# A Minibinder on the Strands and Loops of a DUF3892 Domain

The binder covered a patch of strands and loops on a DUF3892 domain-containing protein from unclassified Nitrososphaerota, where hydrophobic side chains lay among charged ones. The target sequence shown may be just one domain of that protein.

Target: MGEKWADYLVSAVEYGPGRRIERVMQHEDTGGELGEGTVIDRSTLASNISRGVRYATVFDASSKWRLGEAIRCHRVGSGNAIRTDENRAEYDHLGMLPELK

Starting binder, 65 residues: NSNREPLNRLARSAARFLHLDGFESDDIEEIKVVLKENGFRNFEESDLDYVARVALEHLQRLRAQ

Structure prediction before any mutation:
Amino acid sequence: MGEKWADYLVSAVEYGPGRRIERVMQHEDTGGELGEGTVIDRSTLASNISRGVRYATVFDASSKWRLGEAIRCHRVGSGNAIRTDENRAEYDHLGMLPELK
Amino acid sequence: NSNREPLNRLARSAARFLHLDGFESDDIEEIKVVLKENGFRNFEESDLDYVARVALEHLQRLRAQ
């Protein structure tokens, strides 16, 4: 990983009813190896993004973590959708991240 | 690398997403395209190929249910 890609990297997600994010596993992006991470809920994630905290997905490819895509929060009607940058969904969608365990 | 469990976990997740979305192809190259569209952008080709092939195996089992 070398250079920082974001402020935090998300490695897993838990979806609840209606494909709404319940919780994510986030890791501080220090530019080095990733630690164990911290679980945060959807409201914290959304609040952080709205305050300018940079988020991206990351994938565990065995001996190496691989950067995914930037995560955005987009207005959808009277609410929002938290999704990756290339995703045009009107619902929460962080790509094919594994479920939180 | 002898520990493929992280890649296996990714493959199981990918198969579930493909199944829920109604993906009907058995073409490994088409699966790789969908993987890249869903976050697998920076993988070495051998790892991407592995994930796609294992995902197809799981997807075929899910379809048979």

All structures and effects on binding were computed, not measured. Each variant was made from the running best and compared with it, and every substitution was in the binder.

## The first helix and its neighbors

The first variant was L10T+V34R. L10, in the first helix, lay against target F59 and P98, while V34, in the second, only grazed target M96. Predicted binding was far weaker, and the model could not place the binder reliably. Either lost hydrophobic contact or the new charge could have been responsible.

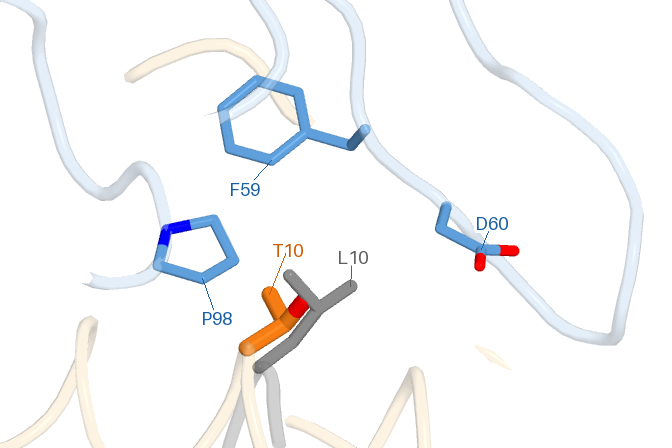
L10T beside target F59, D60 and P98, with the old side chain in gray, the new one in orange and target residues in blue. Dashes in these pictures mark polar contacts in a single prediction; the description keeps to bonds found in a majority of the models.

F17Q put a polar amide in place of a ring that rested on target M96. Predicted affinity was essentially unchanged, and the starting design remained the running best. Glutamine still touched M96, suggesting that an aromatic ring was unnecessary here.

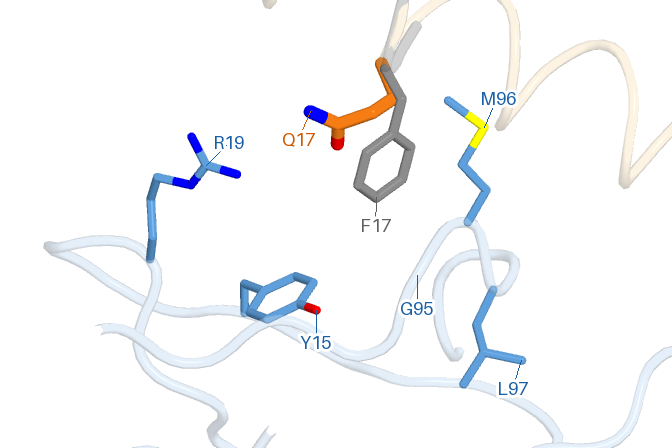
F17Q with target Y15, R19, G95, M96 and L97.

F17Q+V54A paired the same change beside target M96 with a smaller side chain at V54, a third-helix residue without lasting target contact. This variant ranked better and became the running best. Q17 now also hydrogen-bonded to the backbone of target L97, and binder N38 gained contact with target G95. Since F17Q alone had been neutral, V54A made the difference in this background. A54 stayed off the interface, so it may have acted through the packing of the binder's own helices.

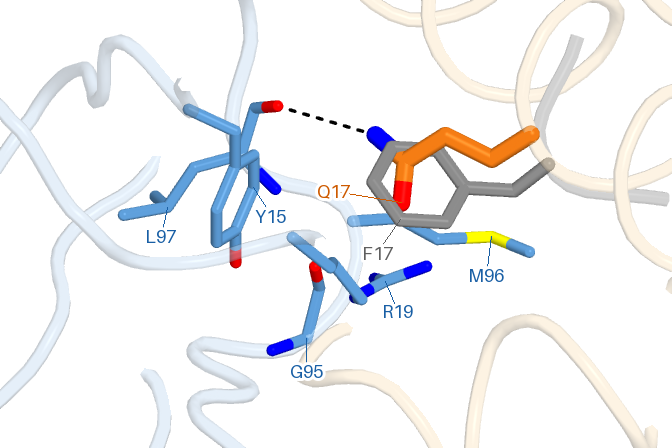
F17Q near target R19, G95, M96 and L97.

S13E replaced a serine that hydrogen-bonded to the backbone of target L97 and touched P98. The substitution was predicted to diminish binding and was dropped. Glutamate kept the P98 contact but lost the hydrogen bond, and its negative charge sat near target E99, where repulsion probably added to the cost.

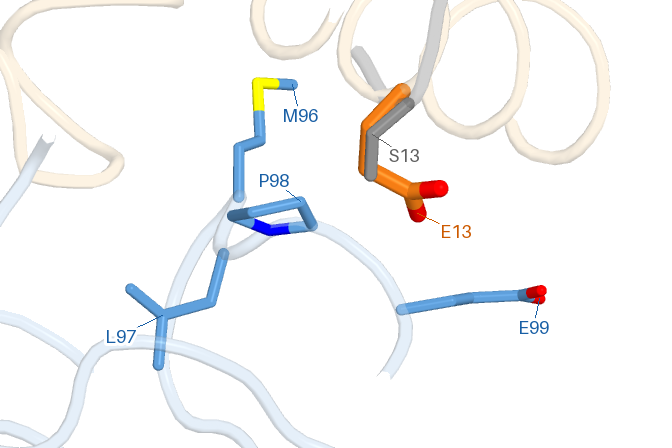
S13E alongside target M96, L97, P98 and E99.

L10T was next tested alone, shortening the leucine that met target F59 and P98. The variant was much less likely to bind, by the model, and had no dependable bound arrangement. In this background, threonine apparently could not stand in for the larger hydrophobic side chain.

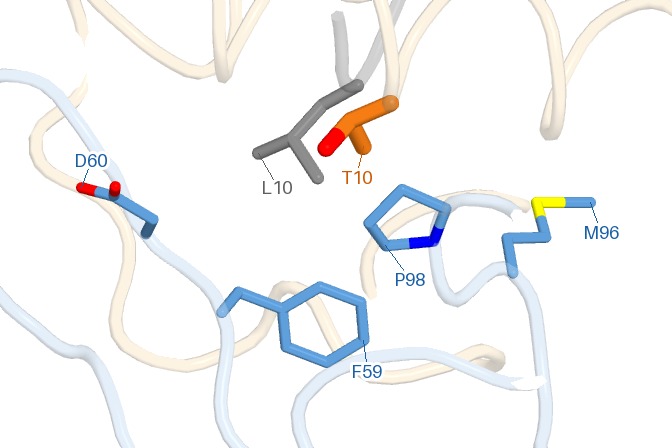
L10T with target F59, D60, M96 and P98.

## Around target M96

V34M lengthened the valine at the fringe of target M96. The variant ranked about level with the running best and was not retained. Methionine made equally marginal contact, so its extra reach seemed to offer little.

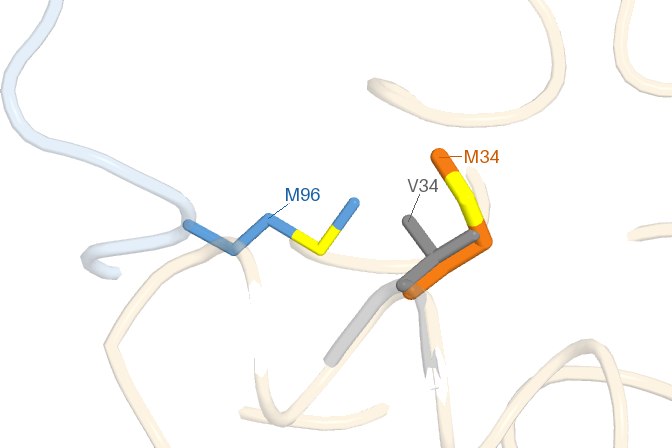
V34M beside target M96.

A14V enlarged a first-helix alanine that lightly brushed target M96. Predicted affinity decreased sharply, leaving the binder's position uncertain. Valine is bulkier and less suited to helices than alanine, so it may have crowded the interface or strained the helix.

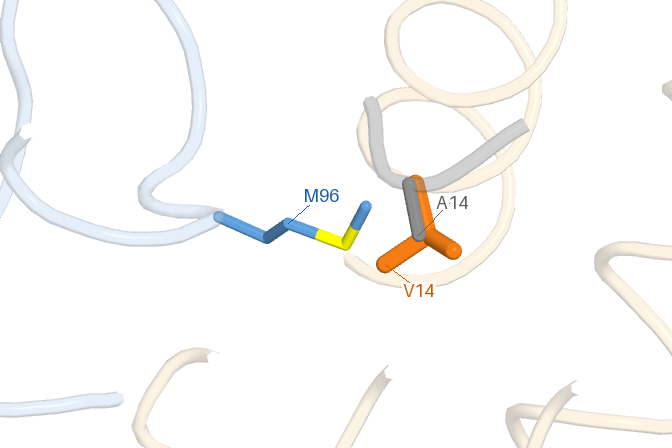
A14V next to target M96.

F40L changed a phenylalanine in the loop after the second helix, where it lay against target F59. Predicted binding was stronger, and the running best now carried F17Q+F40L+V54A. Leucine touched both F59 and M96. Elsewhere, binder A14 settled against M96, L20 met target R19, and D21 hydrogen-bonded to target H93, although the contacts of S13 with target P98 and E44 with target R66 were reduced. The smaller side chain probably let the binder seat more closely around M96.

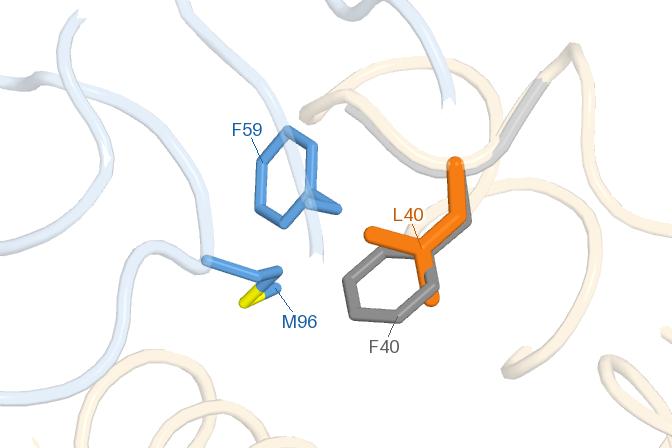
F40L with target F59 and M96.

## The binder's loop and flanking contacts

N38S+F43V shortened two side chains. N38 hydrogen-bonded to target N87, touched G95 and M96, and shared a backbone hydrogen bond with M96. F43 lay against target F59, A61 and R66. The pair ranked far worse. Serine kept only the packing against M96, and valine no longer reached F59. Hydrogen bonds formed from binder S13 to target L97 and from D47 to target S62, but apparently could not compensate. Neither substitution could be blamed individually.

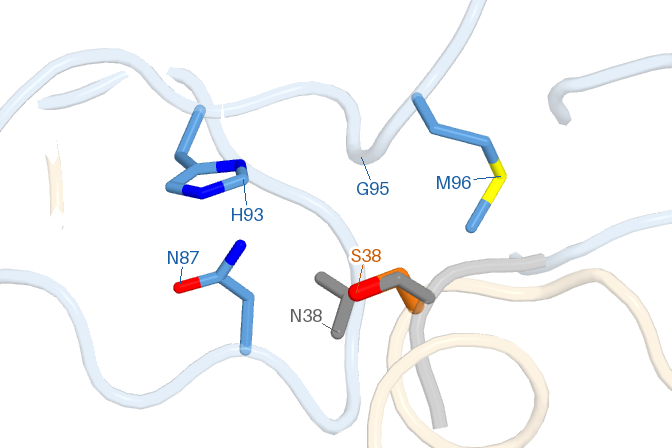
N38S among target N87, H93, G95 and M96.

E37M+F43E changed a glutamate that skimmed target E86, along with the ring resting on target F59, A61 and R66. It was predicted to diminish binding greatly, and no reliable complex emerged. Although glutamate could in principle pair with R66, a charge beside F59 and A61 was plausibly costly. An effect of E37M could not be excluded.

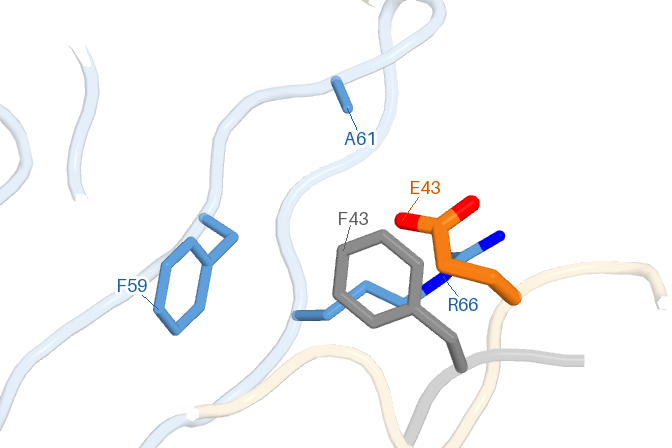
F43E near target F59, A61 and R66.

P6A+R41A removed a proline touching target D60 and S62 and an arginine forming salt bridges with target E69 and E86. Predicted affinity decreased, so both original residues stayed. A6 retained only the D60 contact, and A41 had no persistent partner. The missing salt bridges offered a likely explanation, though the proline may also have mattered.

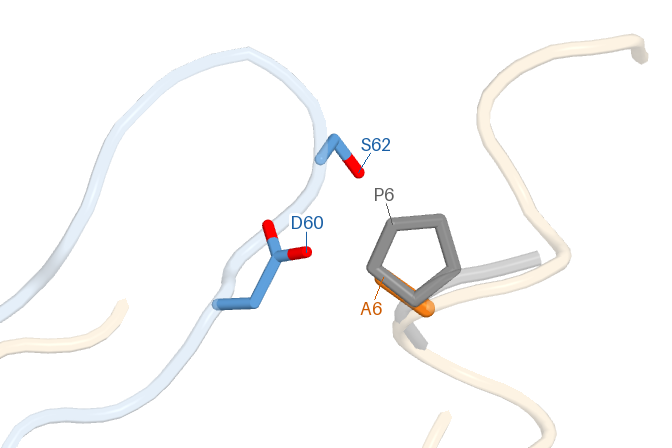
P6A beside target D60 and S62.

## Around target F59

L10T was tried again, now in the design carrying L40, where L10 still contacted target F59 and P98. This time it was predicted to boost binding, and it joined the running best. Threonine kept the F59 contact and gave up P98, while binder S13 regained its hydrogen bond to the backbone of target L97. Only F40L distinguished this variant from the earlier single L10T variant. Positions 10 and 40 both bordered F59, so the seating allowed by L40 may have suited a short side chain that the F40 arrangement did not.

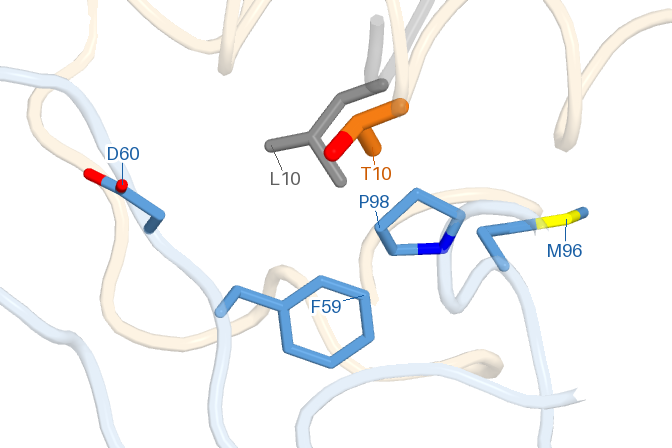
L10T amid target F59, D60, M96 and P98.

L40M exchanged the leucine touching target F59 and M96 for an unbranched side chain. The variant ranked worse and was set aside. Methionine kept both contacts, and binder Q17 gained a hydrogen bond to the backbone of target G95. However, binder L20, D21 and L35 lost their contacts with target R19, H93 and M96, respectively. Compact leucine seemed to position the surrounding helices better than either methionine or phenylalanine.

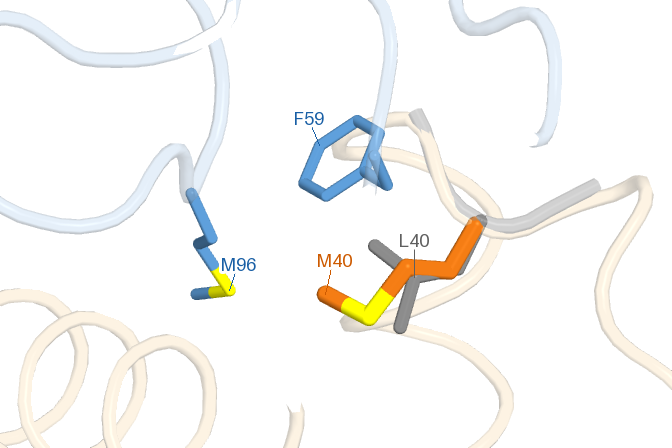
L40M with target F59 and M96.

## The helix faces

L7Q+L35I altered leucines that rested on target A61 and M96, respectively. Predicted binding was much weaker, with no trustworthy placement of the binder. Glutamine added polarity to a hydrophobic contact, and isoleucine moved a branch nearer the helix backbone. Either could have disturbed the fit.

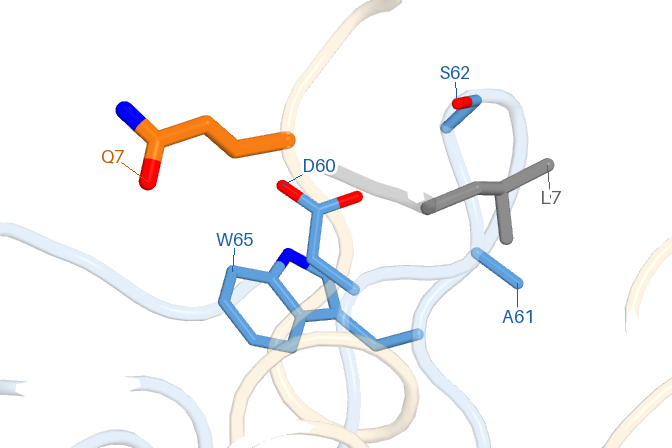
L7Q near target D60, A61, S62 and W65, with the variant laid onto the earlier design's pose.

A14W+L20N changed the alanine against target M96 and the leucine against target R19. By the model, this variant was far less likely to bind, and its bound position was unresolved. Together with A14V, the result suggested little spare room at position 14, although L20N may have contributed.

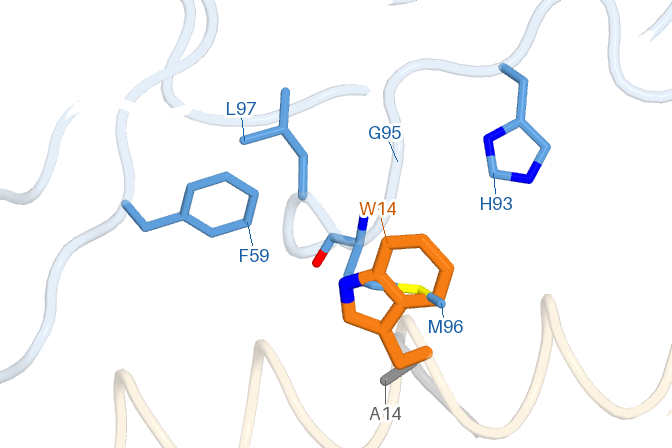
A14W near target F59, H93, G95, M96 and L97, with the variant superimposed on the earlier design's pose.

## Beside target R66

E44D shortened the glutamate that formed a salt bridge with target R66. Predicted affinity hardly moved, and E44 was kept. Aspartate made the same salt bridge, suggesting that either length could present the charge.

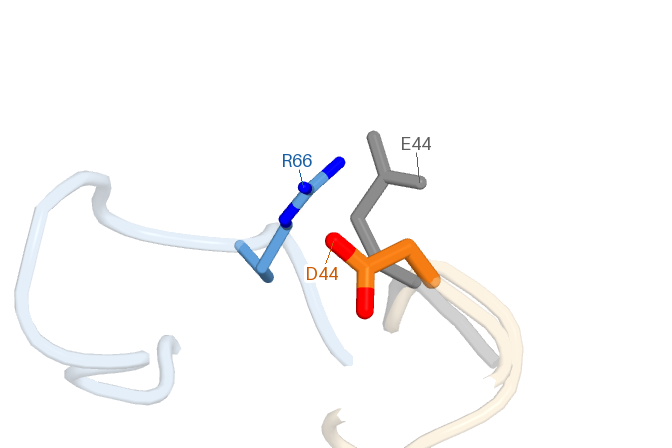
E44D beside target R66.

N42W replaced a loop asparagine whose backbone hydrogen-bonded to target R66 and which also bonded to the backbone of target L67. The variant ranked far worse. Tryptophan lay against R66, but both hydrogen bonds were gone. Its bulk probably displaced the loop from the target strand.

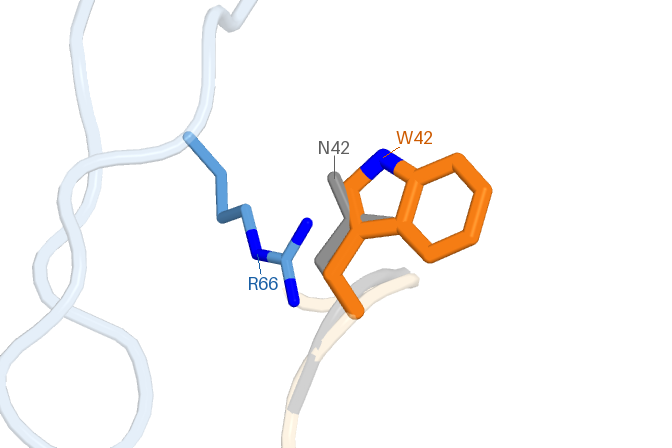
N42W and target R66, with the old binder laid onto the new pose.

## The complete interface

The best design overall carried L10T+F17Q+F40L+V54A. It ranked far better than the start, and its interface was predicted with confidence.

Final binder: NSNREPLNRTARSAARQLHLDGFESDDIEEIKVVLKENGLRNFEESDLDYVARAALEHLQRLRAQ

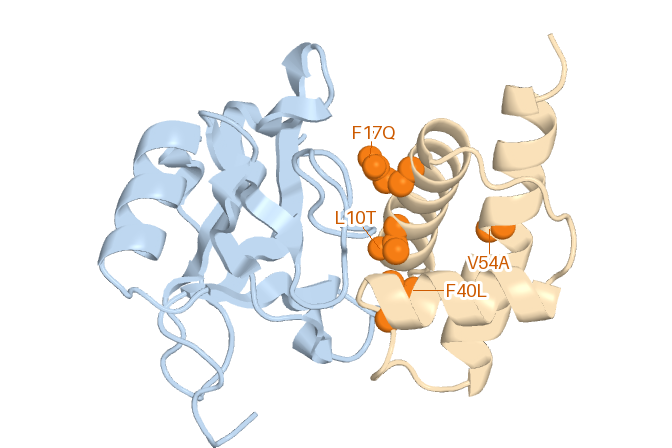
The final complex, with the target in pale blue, the binder in pale orange and side chains that differ from the start as orange spheres.

The predictions favored a close, largely hydrophobic fit around target F59 and M96. Leucine was preferred at binder position 40 and alanine at 14, while threonine helped at 10 only once L40 was present. L7, L35, N38 and F43 appeared worth preserving, although each was changed only in a pair. Position 17 accepted glutamine, position 34 tolerated methionine, and alanine was favored at 54, away from the target, alongside Q17.

Around this center, the model favored small polar side chains able to bond to the target backbone, with S13 at target L97 and N42 at L67. Complementary charges lined the rim: binder R16 faced target E99, D21 faced R19, R41 faced E69 and E86, and either acidic residue at 44 faced R66. The predictions argued against added bulk at 14 or 42, a negative charge at 13 near target E99 and, less certainly, loss of the ring at 43 or the positive charge at 41.